Q: The target is the baseplate wedge protein gp25 of phage T4: ANINKLYSDIDPEMKMDWNKDVSRSLGLRSIKNSLLGIITTRKGSRPFDPEFGCDLSDQLFENMTPLTADTVERNIESAVRNYEPRIDKLAVNVIPVYDDYTLIVEIRFSVIDNPDDIEQIKLQLASSNRV
The starting design is a 94-residue minibinder: SLNFLFIPMREAVEKYKDNEKRLAYHLNGIAQVMMSDEDFKEIEALIKSEGKSEEVLELLRELRDALRDFMEGKVSVDVFFDALEKFMDEYYSQ

The two are predicted to dock like this:
Amino acid sequence: ANINKLYSDIDPEMKMDWNKDVSRSLGLRSIKNSLLGIITTRKGSRPFDPEFGCDLSDQLFENMTPLTADTVERNIESAVRNYEPRIDKLAVNVIPVYDDYTLIVEIRFSVIDNPDDIEQIKLQLASSNRV
Amino acid sequence: SLNFLFIPMREAVEKYKDNEKRLAYHLNGIAQVMMSDEDFKEIEALIKSEGKSEEVLELLRELRDALRDFMEGKVSVDVFFDALEKFMDEYYSQ
């Protein structure tokens, strides 16, 4: 699968305590980087760790059904839990865009050290036949 | 605090040291932050603002180099973990 555009939450950090704001932002960037790597990597594409990533074949995008979203959601949830331990709450929502042969993936999560703050990333996945 | 970066690195090594390939994937998100010059400057500035010694900064730079070499397959996990432990021992002792 390919990413056409990357989306993430804009951190609207007020300038209150620069040290705390910068430290939290760095931690969140590392987690968002990890999530993006997990979701955008097809299982088998890394020769030295074929288990890493998500099971998202090109045929999945060409034959999408309403059941495709559930399957992708579960694959992403499993991959995230296996490879990103700093997340406390996790909710994955996958929205097929049938006309464009793409999936919109929304991930809402909290980190263990700050479980009340919900963060979000949003990305678009498409087959190798990018438009 | 920088606990989001350093504690997970140690935990990942402890859990996956026998599988360096899997360890590298657990470190990927943190490694991207550590290898970004802009983000690394922010990490250095935070450590300075916490009143940490120059020795902590030197160990951080050694950790960065060891992490880079590990992610590129040039050194073993033992080399990376030694640098990580040296940095964390000094950082958290101050």
How does it sit?

A: Every structure and binding outcome here is predicted from modelled complexes, not measured. On the binder's first helix, Phe4 rests against target Gly27, Val111 and Asp113. Its second helix reaches from target Phe48 and Phe52 to Asn33 and Ser30. Its third covers target Val22 and Leu26, with binder Asp39 and Glu42 forming salt bridges to target Arg29.

Q: The first mutant of the binder has asparagine in place of Leu2, tyrosine in place of Lys21 and serine in place of Gly29. Leu2, in the opening loop, makes a backbone hydrogen bond to target Ser23. On the second helix, Lys21 touches target Phe48, and Gly29 grazes target Ser30, Asn33 and Ser34. Does the grip weaken or strengthen?

A: The predicted grip weakens, and no reliable pose emerges. Serine may crowd glycine's spot, but any of the edits could be responsible.

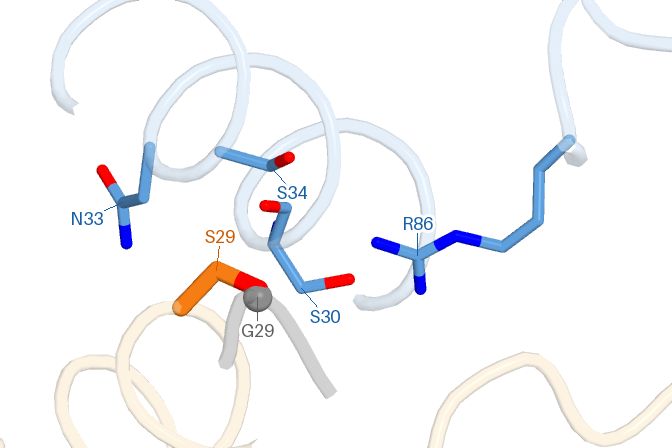
Serine in place of Gly29, with the old residue gray, the new orange, and target Ser30, Asn33, Ser34 and Arg86 blue. Only one of the repeated predictions is pictured each time, with dashes for its possible hydrogen bonds; the discussion ignores those that don't recur across predictions.

Q: Is it harmful to put tyrosine in place of Pro8, isoleucine in place of Tyr25 and tyrosine in place of Gly29? First-helix Pro8 meets target Arg86, and second-helix Tyr25 meets target Arg46, Asp49 and Phe52.

A: Yes, it is predicted to be harmful. The binder's placement becomes uncertain, so contacts cannot say why.

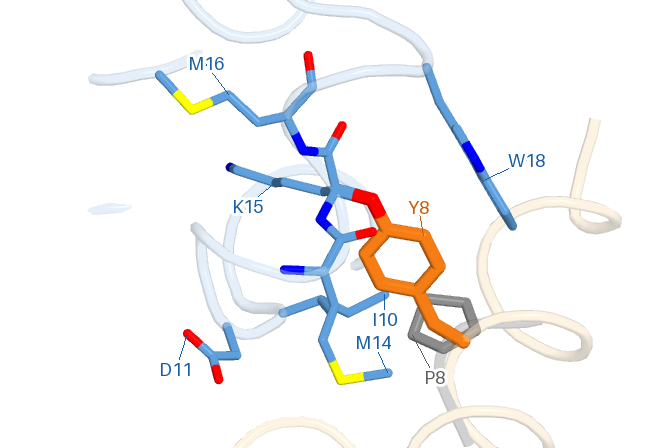
Tyrosine in place of Pro8, the old binder overlaid on the new pose, with target Ile10, Asp11, Met14, Lys15, Met16 and Trp18.

Q: What about tyrosine in place of Phe4, valine in place of Lys21 and tyrosine in place of Gly29? Besides the contacts described, Phe4 has a backbone hydrogen bond to target Arg86. Does the complex tighten or loosen?

A: The modelled complex loosens, without a dependable pose. Every mutant so far enlarges Gly29, suggesting little room there, though none isolates that edit.

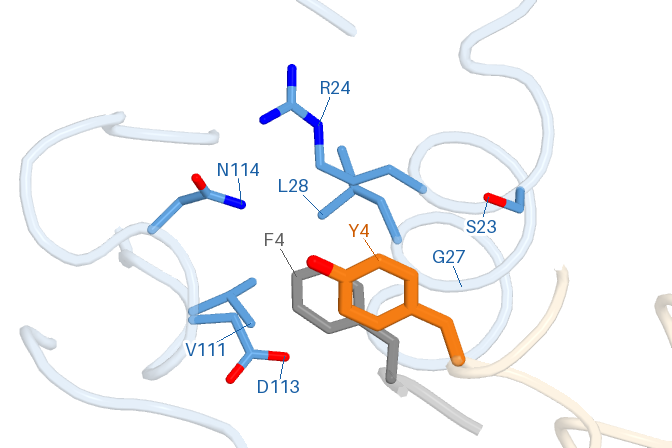
Tyrosine in place of Phe4, with target Gly27, Val111 and Asp113.

Q: Third-helix Ser49 hydrogen-bonds to target Asn19. What does alanine in place of Ser49 do to the grip?

A: It weakens the predicted grip and leaves the pose unsettled. Alanine lacks serine's hydroxyl, so that bond probably matters.

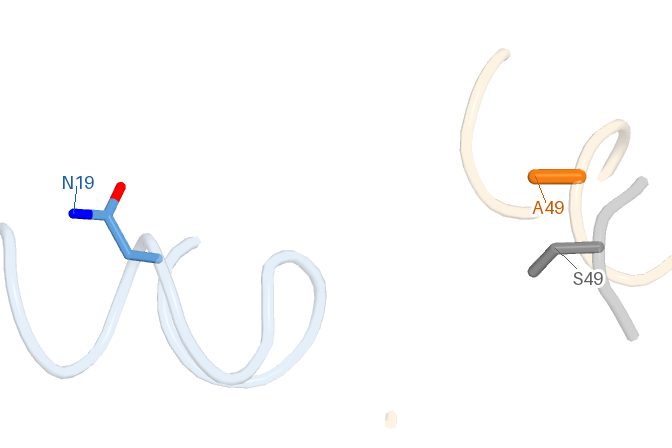
Alanine in place of Ser49, with target Asn19.

Q: Are tyrosine in place of Arg22 and tyrosine in place of Glu42 likely to hurt? Second-helix Arg22 brushes target Asp49 and Tyr83, while Glu42 touches target Val22 and Leu26 alongside its salt bridge.

A: Yes, binding is expected to suffer. With no trustworthy pose, the cause stays unclear.

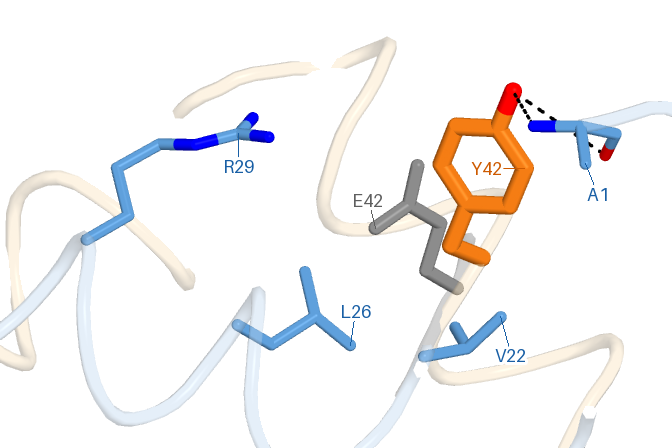
Tyrosine in place of Glu42, with target Val22, Leu26 and Arg29.

Q: Second-helix His26 lies against target Tyr83. Does tyrosine in place of His26 tighten or loosen the complex?

A: Neither, in the model. Tyrosine keeps that contact, reaches target Pro85 and hydrogen-bonds to the backbone of target Asn82. Binder Leu2 and Phe4 lose their backbone hydrogen bonds, perhaps cancelling the gain.

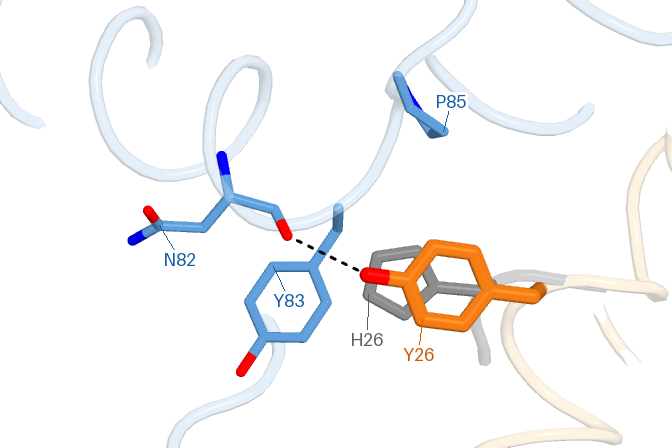
Tyrosine in place of His26, with target Asn82, Tyr83 and Pro85.

Q: On the same helix, Gln32 touches target Asn33. Does leucine in place of Gln32 change the grip?

A: The predicted grip is essentially unchanged. Glutamine's amide may be dispensable, although this mutant's pose is doubtful.

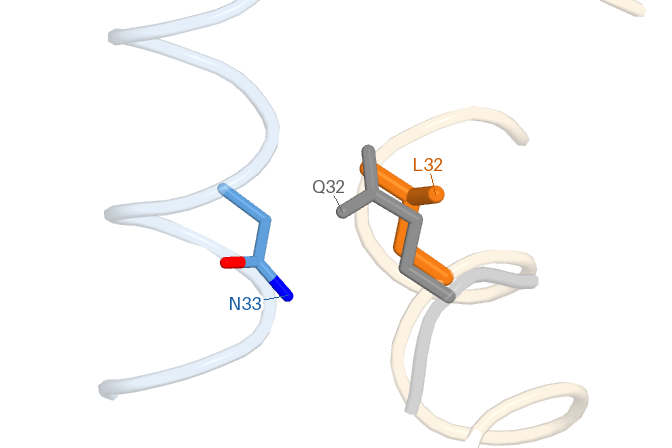
Leucine in place of Gln32, with target Asn33.

Q: Third-helix Ala45 only just reaches target Trp18. Is phenylalanine in place of Ala45 harmful?

A: Yes, by prediction. No clear pose forms; possibly the ring is too bulky there.

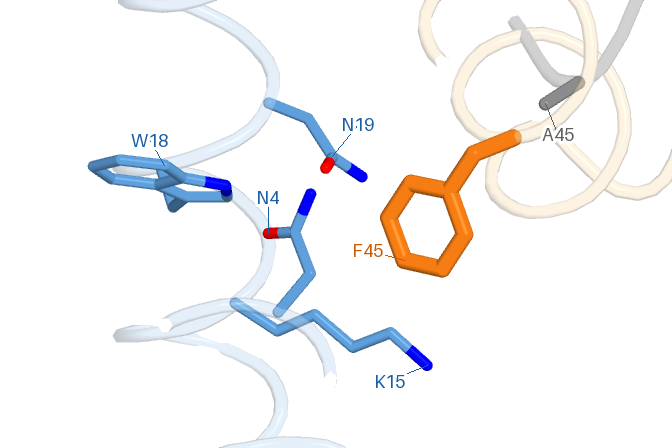
Phenylalanine in place of Ala45, with target Asn4, Lys15, Trp18 and Asn19.

Q: Does tryptophan in place of Glu42, a partner of target Arg29, tighten or loosen things?

A: Neither; modelled binding stays about level. Tryptophan gives up the salt bridge and lies against target Trp18 and Val22. Binder Ser49 loses its hydrogen bond, while binder Arg22 gains one to target Tyr83. The gains plausibly offset the losses.

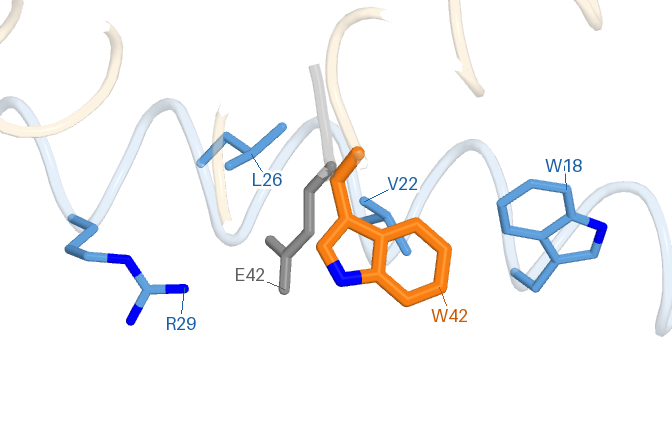
Tryptophan in place of Glu42, with target Trp18, Val22, Leu26 and Arg29.

Q: Take phenylalanine in place of Tyr25 and phenylalanine in place of Glu42, whose original neighbours include target Asp49 and Arg29 respectively. Is the grip weaker or stronger?

A: It is predicted to be weaker, with no well-defined pose. Losing either polar group could contribute. The starting design remains the running best.

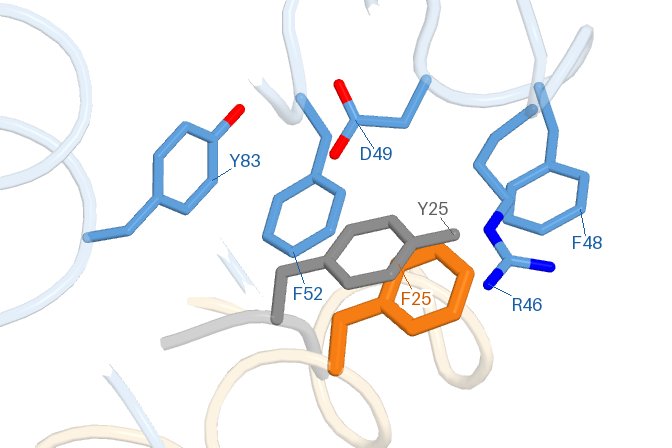
Phenylalanine in place of Tyr25, with target Arg46, Phe48, Asp49, Phe52 and Tyr83.

Q: Is there harm in tyrosine in place of Phe4, beside target Val111, together with leucine in place of Tyr25, beside target Phe52?

A: No, a benefit is predicted, and both edits enter the running best. Tyr4 keeps phenylalanine's contacts and adds a hydrogen bond to the backbone of target Asp113. Leu25 meets target Arg46, Phe48 and Phe52, where the rings probably suit a hydrophobic partner. Neither edit can take sole credit.

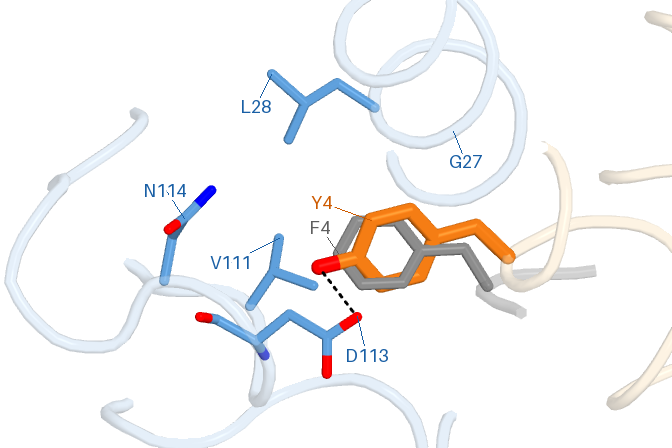
Tyrosine in place of Phe4, with target Gly27, Leu28, Val111, Asp113 and Asn114.

Q: From there, does the complex tighten with asparagine in place of Leu25, against those rings, and arginine in place of His26, against target Tyr83?

A: Computed binding hardly changes, so neither edit is kept. The pose shifts: Asn25 hydrogen-bonds to target Asp49, and Arg26 to the backbone of target Arg81 and Asn82. Binder Arg22 loses a salt bridge to target Asp49, and binder Tyr4 its bond to target Arg86, so this may be an even trade.

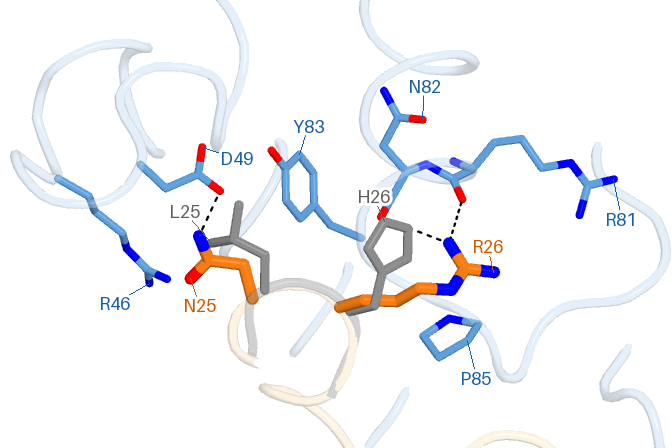
Asparagine in place of Leu25 and arginine in place of His26, the old binder overlaid on the new pose, with target Asp49, Arg81, Asn82 and Tyr83.

Q: Binder Tyr4 touches target Gly27, Val111 and Asp113, bonding to the last one's backbone. Does leucine in place of Tyr4 weaken or strengthen the grip?

A: It greatly strengthens the predicted grip, giving a new running best. Leucine loses that bond but keeps all three neighbours and the backbone bond to target Arg86, while binder Ile30 gains contact with target Ser30. A smaller, branched side chain may seat better than either ring, though the contacts hardly explain so large a gain.

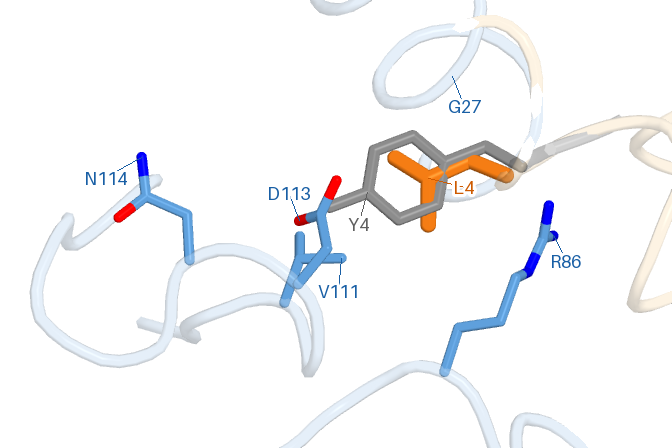
Leucine in place of Tyr4, with target Gly27, Arg86, Val111 and Asp113.

Q: Would isoleucine in place of Arg22, asparagine in place of Leu25 and valine in place of Leu46 be harmful? Arg22 forms a salt bridge with target Asp49, Leu25 now touches target Phe48, Asp49 and Phe52, and third-helix Leu46 meets target Asn19 and Ser23.

A: No, they are predicted to help slightly, and all carry forward. Ile22 skims target Asp49, Asn25 hydrogen-bonds to target Arg46 and Asp49, and Val46 rests on target Val22. The new bonds might compensate for the salt bridge, but the contributions are entangled.

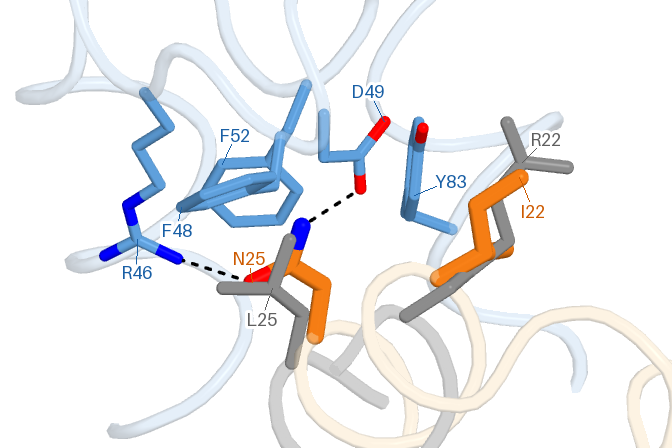
Asparagine in place of Leu25 and isoleucine in place of Arg22, with target Arg46, Phe48, Asp49 and Phe52.

Q: Binder Asn25 makes those bonds and touches target Phe52. Does leucine in place of Asn25 tighten or loosen the complex?

A: It tightens the modelled complex slightly and is kept. Leucine contacts target Phe48, Asp49 and Phe52. Covering the rings seems worth a little more than the hydrogen bonds, which suggests the previous gain came from binder Ile22, Val46 or both.

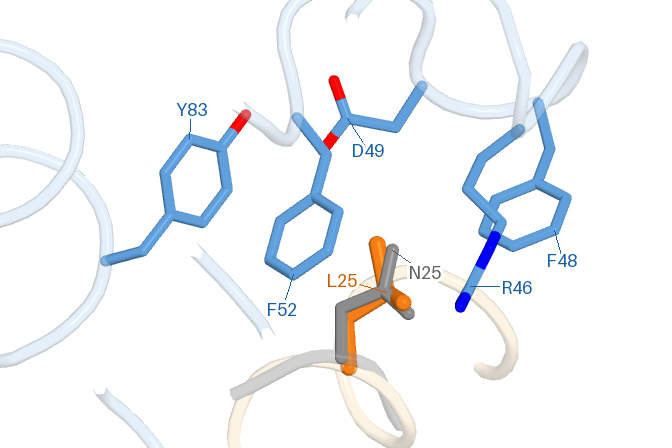
Leucine in place of Asn25, with target Arg46, Phe48, Asp49 and Phe52.

Q: Which design is best overall?

A: The one carrying Leu4, Ile22, Leu25 and Val46: SLNLLFIPMREAVEKYKDNEKILALHLNGIAQVMMSDEDFKEIEAVIKSEGKSEEVLELLRELRDALRDFMEGKVSVDVFFDALEKFMDEYYSQ
It is predicted to bind far better than the start, with a confidently modelled interface.

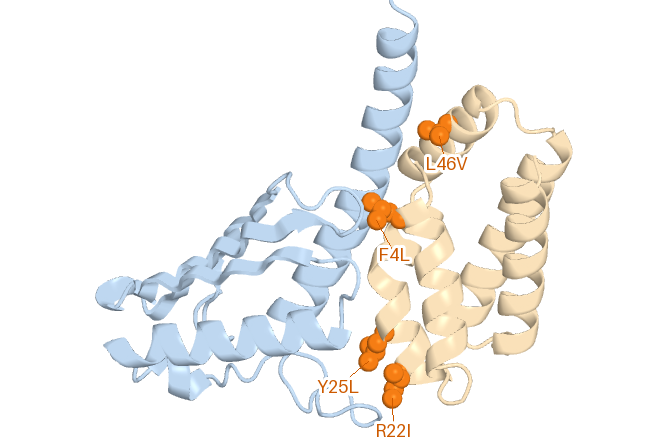
The final complex, with the target pale blue, the binder pale orange and side chains that differ from the start as orange spheres.

Q: What does this target want from a binder?

A: The predictions favor moderately sized, branched hydrophobic side chains: above all Leu4 against target Gly27, Val111 and Asp113, then Leu25 against target Phe48 and Phe52. Binder Ile22 and Val46 are supported only jointly. The predictions also favor keeping Ser49 for target Asn19. Acidic Asp39 and Glu42 pair with target Arg29, although tryptophan is tolerated at binder position 42.

They argue against phenylalanine at binder position 45 and, less certainly, against enlarging Gly29. Extra hydrogen bonds from binder positions 4, 25 and 26 bring no dependable predicted gain, and at the first two, leucine does better without them.